Designing a minibinder against a Kerstersia DUF3617 family protein

Target, a DUF3617 family protein from Kerstersia (possibly one domain of it): MKLSQFAVAASLAVLSSQGQAAQYPFADLQAFQGLENGLWHWTMTTQPRQPVIPDQDQRRCVDIARSLERAMQEIQKNAPQCAIQVQSDTAERAELSSQCPAMQIMPGIAVPAMQISYLVQRLGKNEIQVVATAPNFLTGSGNLSFRHQAQRLGACPQQ

Starting minibinder: DDDDEDRDRRIRELGAAFLFVLLMNYLMYDAIFDDGDGRDRLLEFVERLVRVYFPDLDDDEYRELADFFRRFVRR

The two are predicted to dock like this:
């Protein structure tokens, strides 16, 4: 009993460690390297515009390394069924996809299998754009894209 | 007949898929910001959309569906 539990636990621990490094590699993308901590301005819009999804315009202090690490942890925790694959990774551009299997939520309510595509573009030393694209389930055809644009404004206020 | 049931199922599937996409987009948003107010606003928005897409759910079914979506954004 304890020997077999040891073997199972060791196998799961090894898989978890390796999966962590390969599963959600946001922190390792070349396009995110060299971004500086500070006060960042972030906007989000949709294409096509969707009145039910209001535009976002926020300014927040960001610790880049911590934010990227948190992103990995939150995605693994909240959407473990979705696998992220890196299609390309350069200093100026990254392409990723999230492959989500079909999911039965309740009797009579299911989420179909889908792919969410991510295009990351480094637009400057401290400027990045991320476009997330999924099928447009509001209209039943075509795509809906969420365009995030972030730019460093300067140092955070003291404290 | 079965056509009405198929249409209703399709509408529910589209609604659920849209809410899932919105929540996946929120995970990317939250990755850059630790914004508790933003998370609460998103959850309130999702709960309103659940009423729009699933108007015939009783209170227990509604709570079960809303709890499912809430788990995607819990810390």

All structures and binding outcomes here are computed, and none are measured.

Problem: Is the E64R, R74H variant predicted to bind worse than the starting design?

Solution: No, they're comparable, so the start remains the incumbent, our best design so far. In helix 3, E64 rests against target M106, which arginine only grazes. Binder position 74 hardly reaches the target either way. Both sites look peripheral.

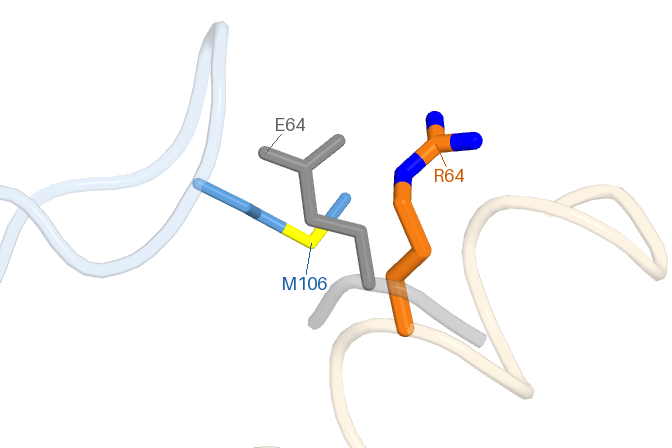
E64R beside target M106, with the old side chain gray, the new one orange and target residues blue. The close-ups each come from a single predicted structure, whose polar contacts are dashed; the discussion ignores those that don't recur across predictions.

Problem: Evaluate how R12Q with E13L affects predicted binding.

Solution: It probably matches the incumbent, which stays. In helix 1, position 12 still skims target G108. Leucine at 13 settles against target A110, which glutamate only brushed, but this small nonpolar contact brings no evident gain.

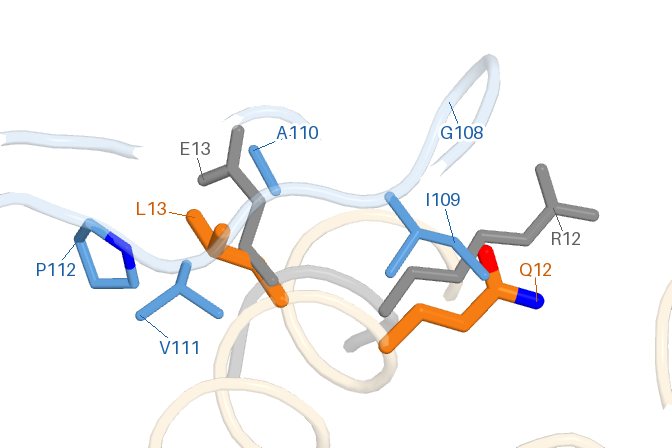
E13L and R12Q with target residues G108 through P112.

Problem: What is the expected affinity change for Y53H with F72W?

Solution: None to speak of, and neither is kept. Histidine in helix 2 sits closer to target L138 than tyrosine did. In helix 3, tryptophan keeps phenylalanine's contact with target N78 and also reaches M103. Extra contact alone is apparently not enough.

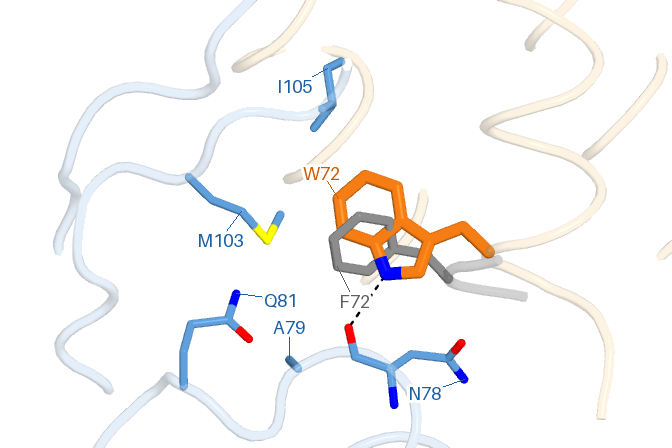
F72W near target N78, A79, Q81, M103 and I105.

Problem: What happens to modelled binding if we go with I32Q?

Solution: It's roughly unchanged, so I32 stays. This helix 1 isoleucine lies against target W42, and its backbone hydrogen bonds to S67. Glutamine loses that bond but touches target W42, S67 and L68, suggesting the site tolerates a polar side chain.

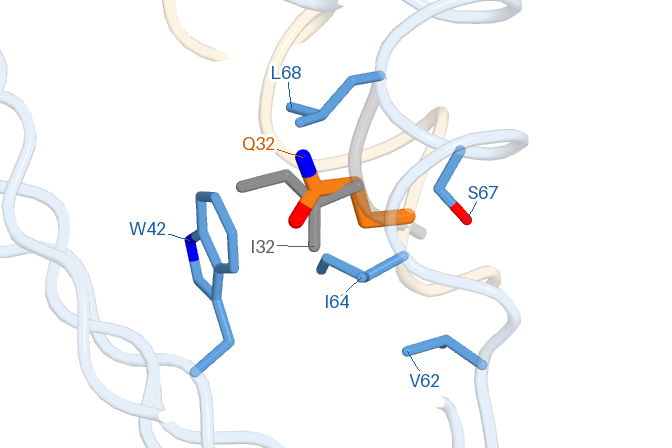
I32Q among target W42, V62, I64, S67 and L68.

Problem: Assess whether the F68V variant is likely to gain or lose affinity.

Solution: Likely neither, and the incumbent stands. From helix 3, F68 covers target M103 and I105, while the shorter valine just brushes I105. The ring's contacts seem dispensable.

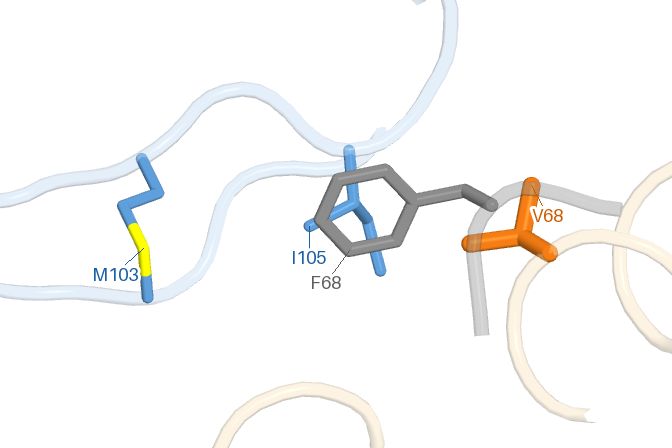
F68V beside target M103 and I105.

Problem: Is the Y29L, F69Y variant predicted to bind worse than the incumbent?

Solution: No, they're comparable, and neither edit is adopted. Y29 in helix 1 meets target W42 and hydrogen bonds to Q58. Leucine cannot make that bond, but keeps W42 and adds target H148, so nonpolar contact may suffice. In helix 3, tyrosine at 69 loosens the contact with target I105.

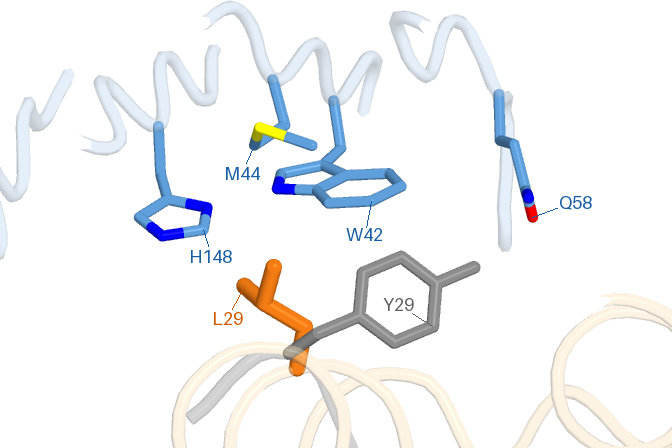
Y29L with target W42, M44, Q58 and H148.

Problem: Evaluate how E13I with V73Y affects predicted binding.

Solution: It probably matches the incumbent, which we keep. Isoleucine, like glutamate, only skims target A110 and P112, and position 73 in helix 3 makes no lasting contact with either side chain.

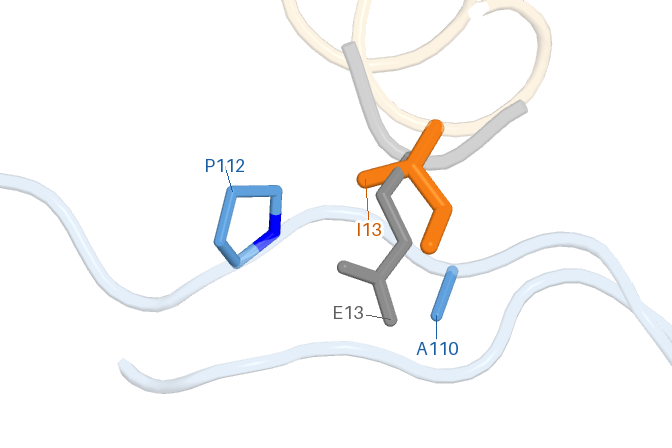
E13I near target A110 and P112.

Problem: What is the expected affinity change for the N25Q variant?

Solution: An increase, making it the new incumbent. In helix 1, both amides lie against target F146 and hydrogen bond to H148. Glutamine is one carbon longer and may hold that bond more comfortably. Elsewhere, binder M28 gains target I75, and binder R75 no longer sits near the like-charged target R70. Either could contribute.

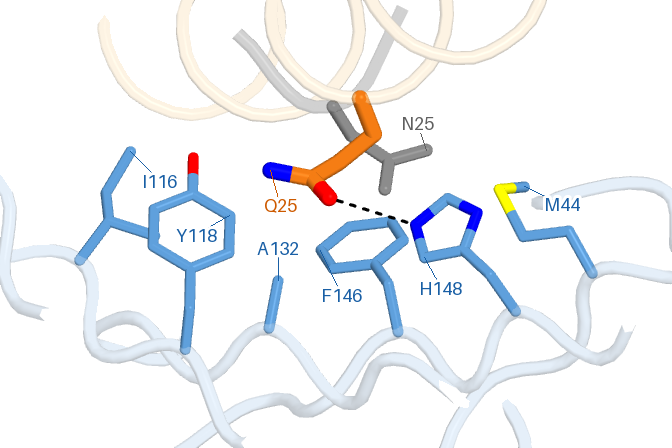
N25Q among target M44, I116, Y118, A132, F146 and H148.

Problem: What happens to modelled binding if we go with M28L and F72M?

Solution: Nothing much, so both are dropped. M28 in helix 1 touches target F26, I75 and Y118, and leucine retains only I75. Methionine at 72 trades ring contact with target N78 for a backbone hydrogen bond. A new salt bridge from binder R39 to target E74 may offset the losses.

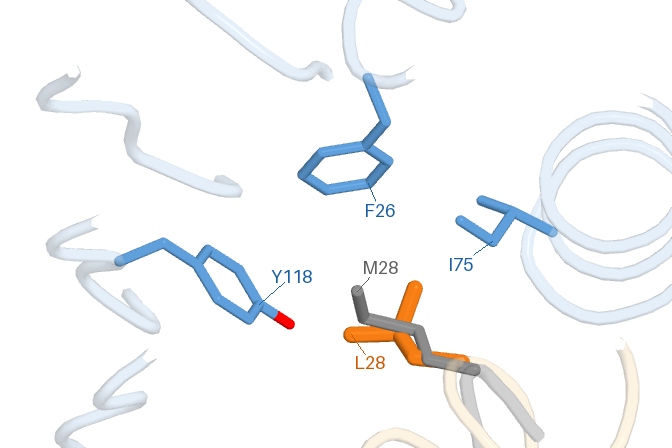
M28L with target F26, I75 and Y118.

Problem: Assess whether the A31G, I32G variant is likely to gain or lose affinity.

Solution: Likely to gain, and it becomes the incumbent. These helix 1 edits give up close contact with target R70 and A71 at position 31, and with W42 and S67 at 32. Meanwhile, binder Y29 gains target T43, M44 and a hydrogen bond to the D57 backbone. Flexible glycines without side chains may let the helix reseat against these strands, though neither edit can be credited alone.

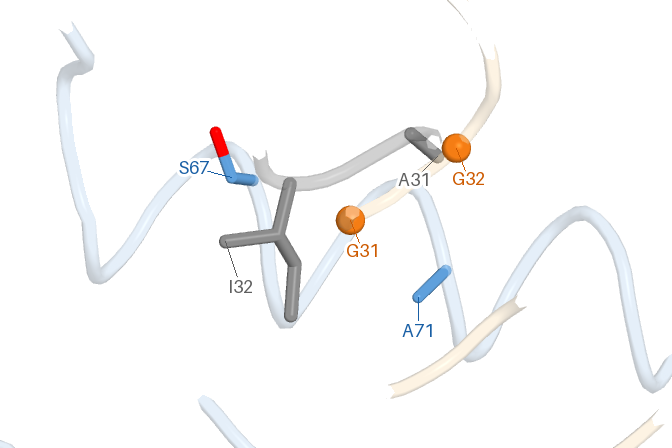
I32G and A31G near target S67 and A71, with the old binder laid onto the new pose.

Problem: Is the D34Y variant predicted to bind worse than the incumbent?

Solution: No, they're comparable, and D34 stays. This loop aspartate forms a salt bridge with target R60, whereas tyrosine leans on target Q56. Binder Y29 gains target H148 but loses T43, Q56 and its bond to D57. The exchanges seem to cancel.

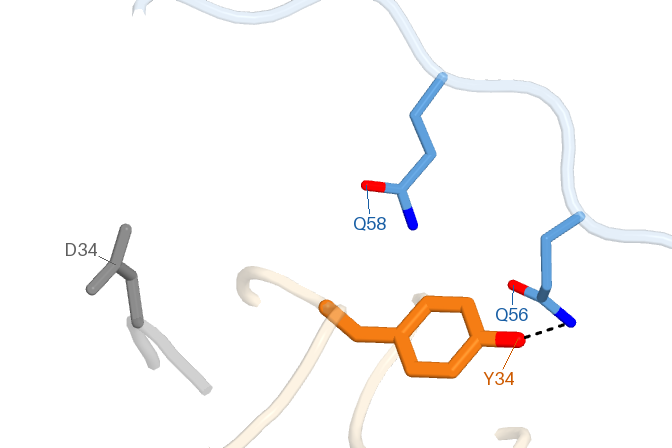
D34Y near target Q56 and Q58, with the old binder laid onto the new pose.

Problem: Evaluate how Y29K affects predicted binding.

Solution: It probably underperforms the incumbent by a wide margin and is rejected. Y29 spans target W42, T43, M44, Q56 and Q58, hydrogen bonding to the target backbone. With lysine, the binder cannot be placed reliably. Since leucine was tolerated in an earlier design, burying a charge is a likelier culprit than losing the hydroxyl.

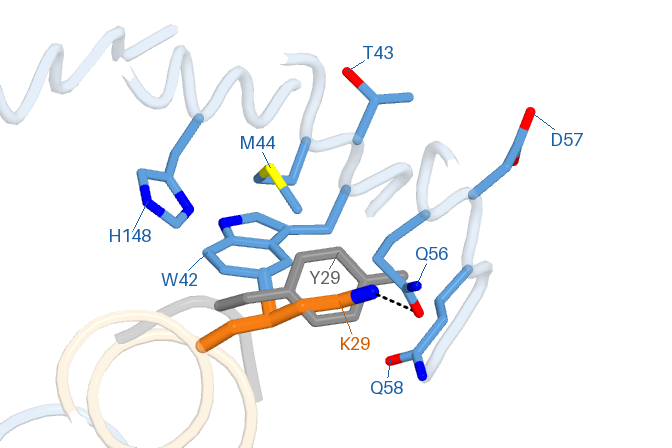
Y29K among target W42, T43, M44, Q56, D57, Q58 and H148.

Problem: What is the expected affinity change for Y53D with R75L?

Solution: A large decrease, so the incumbent stays. Binder Y53 only grazes target L138, and binder R75, at the chain's end, has no stable partner. The variant yields no trustworthy complex, and the old contacts don't explain why. Aspartate may be unwelcome near a leucine, but the edits are not separated.

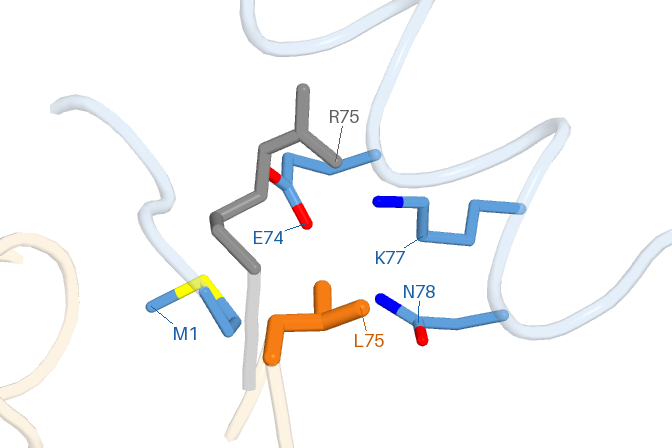
R75L near target M1, E74, K77 and N78.

Problem: What happens to modelled binding if we go with A17Y and E61F?

Solution: It gets much weaker, and both are discarded. A17 in helix 1 nestles against target P112 and F137, while E61 in helix 3 rests on target M106. No dependable binding geometry emerges afterward. Tyrosine plausibly overfills alanine's space, though E61F could share the blame.

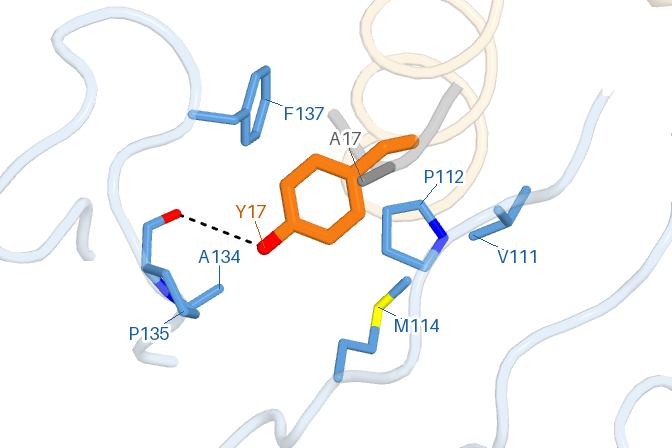
A17Y among target V111, P112, M114, A134, P135 and F137.

Problem: Assess whether the L65Y variant is likely to gain or lose affinity.

Solution: Likely to lose, so L65 stays. This helix 3 leucine fits against target I105, M106 and I109, and tyrosine keeps only M106. Binder F54 and F69 also lose target I109 and I105, respectively. The larger, more polar ring seems to unsettle this hydrophobic cluster.

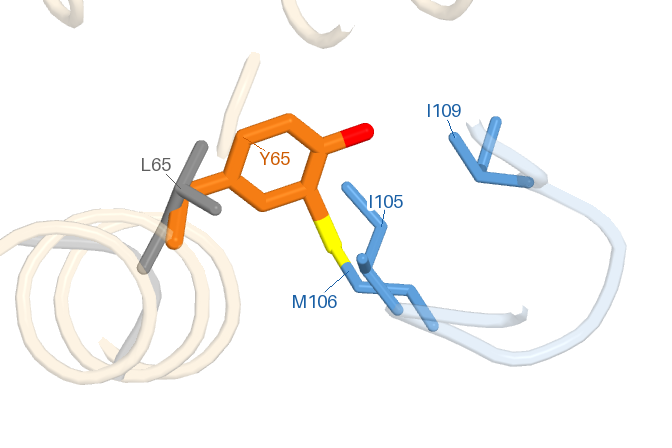
L65Y beside target I105, M106 and I109.

Problem: Is the D30L, Y53L variant predicted to bind worse than the incumbent?

Solution: No, it's far better and takes over. In helix 1, position 30 gives up a salt bridge with target R60 and finds no new partner. Leucine at 53 skims target L138, as tyrosine did. Elsewhere some contacts fade, while binder Q25 gains a hydrogen bond to target Y118, and binder M24 and R12 reach target I75 and I109, respectively. Leucine favors helices and may steady the binder, but local contacts don't explain the gain or show which edit drives it.

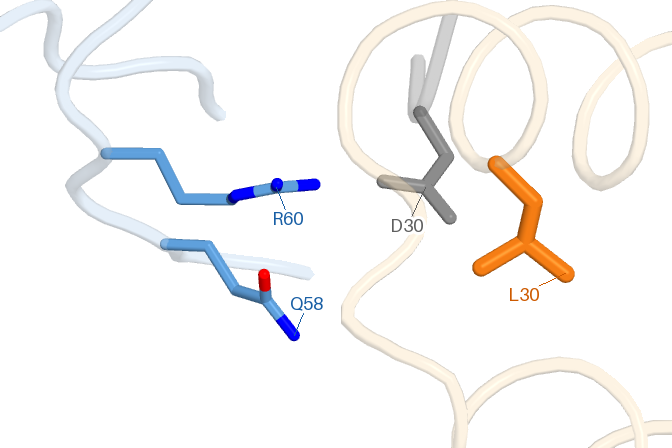
D30L near target Q58 and R60.

Problem: Evaluate how R71T with R74H affects predicted binding.

Solution: It probably matches the incumbent, and neither edit is kept. These positions near the binder's C-terminus have no persistent target contact before or after, so their charges probably matter little.

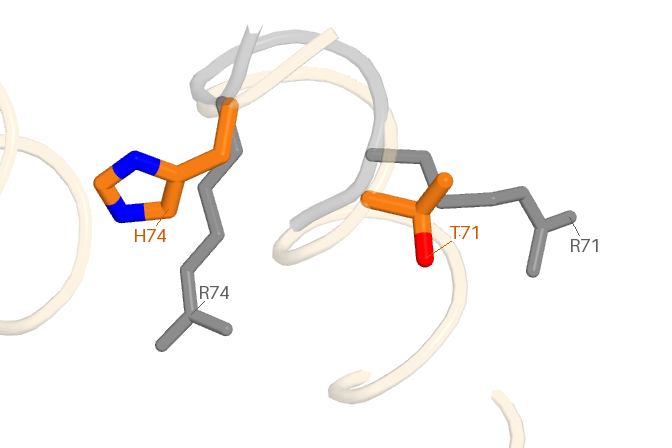
R71T and R74H, with no target residue close enough to draw.

The best design carries N25Q, D30L, A31G, I32G and Y53L, and is predicted to bind far better than the start.

Final minibinder: DDDDEDRDRRIRELGAAFLFVLLMQYLMYLGGFDDGDGRDRLLEFVERLVRVLFPDLDDDEYRELADFFRRFVRR

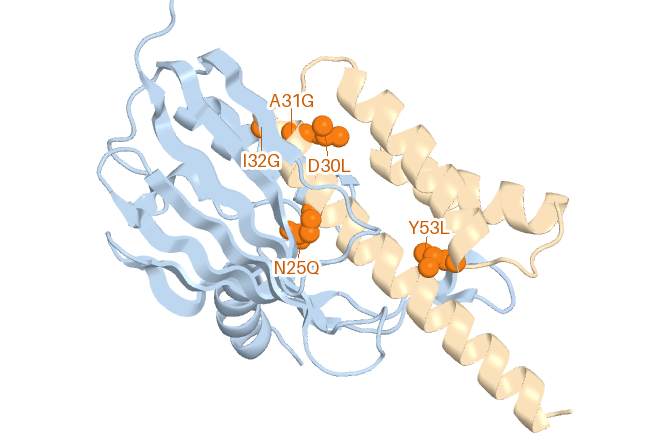
The final complex, with the target pale blue, the binder pale orange and side chains that differ from the start as orange spheres.

The predictions favor a largely hydrophobic helix 1 as the main interface. Binder F18, F20, V21, M24 and M28 cover nonpolar target residues including I53, I75, M103, M114 and F146, while F33 meets W40 and W42. Those roles rest mostly on modelled contacts, since only M28 was edited. Within that face, the favored pattern is a small residue at 17, glutamine at 25 to hydrogen bond with target Y118 and H148, and tyrosine or perhaps leucine at 29 against target W42. Glycines at 31 and 32 are favored as a pair, as are leucines at 30 and 53. In helix 3, leucine at 65 suits the target patch of I105, M106 and I109.

The predictions argue against lysine at binder position 29 and tyrosine at 65. More tentatively, because each came with another edit, they argue against bulk at 17 and aspartate at 53. Adding contacts at the rim, or preserving a salt bridge to target R60, appears to matter less than how helix 1 sits.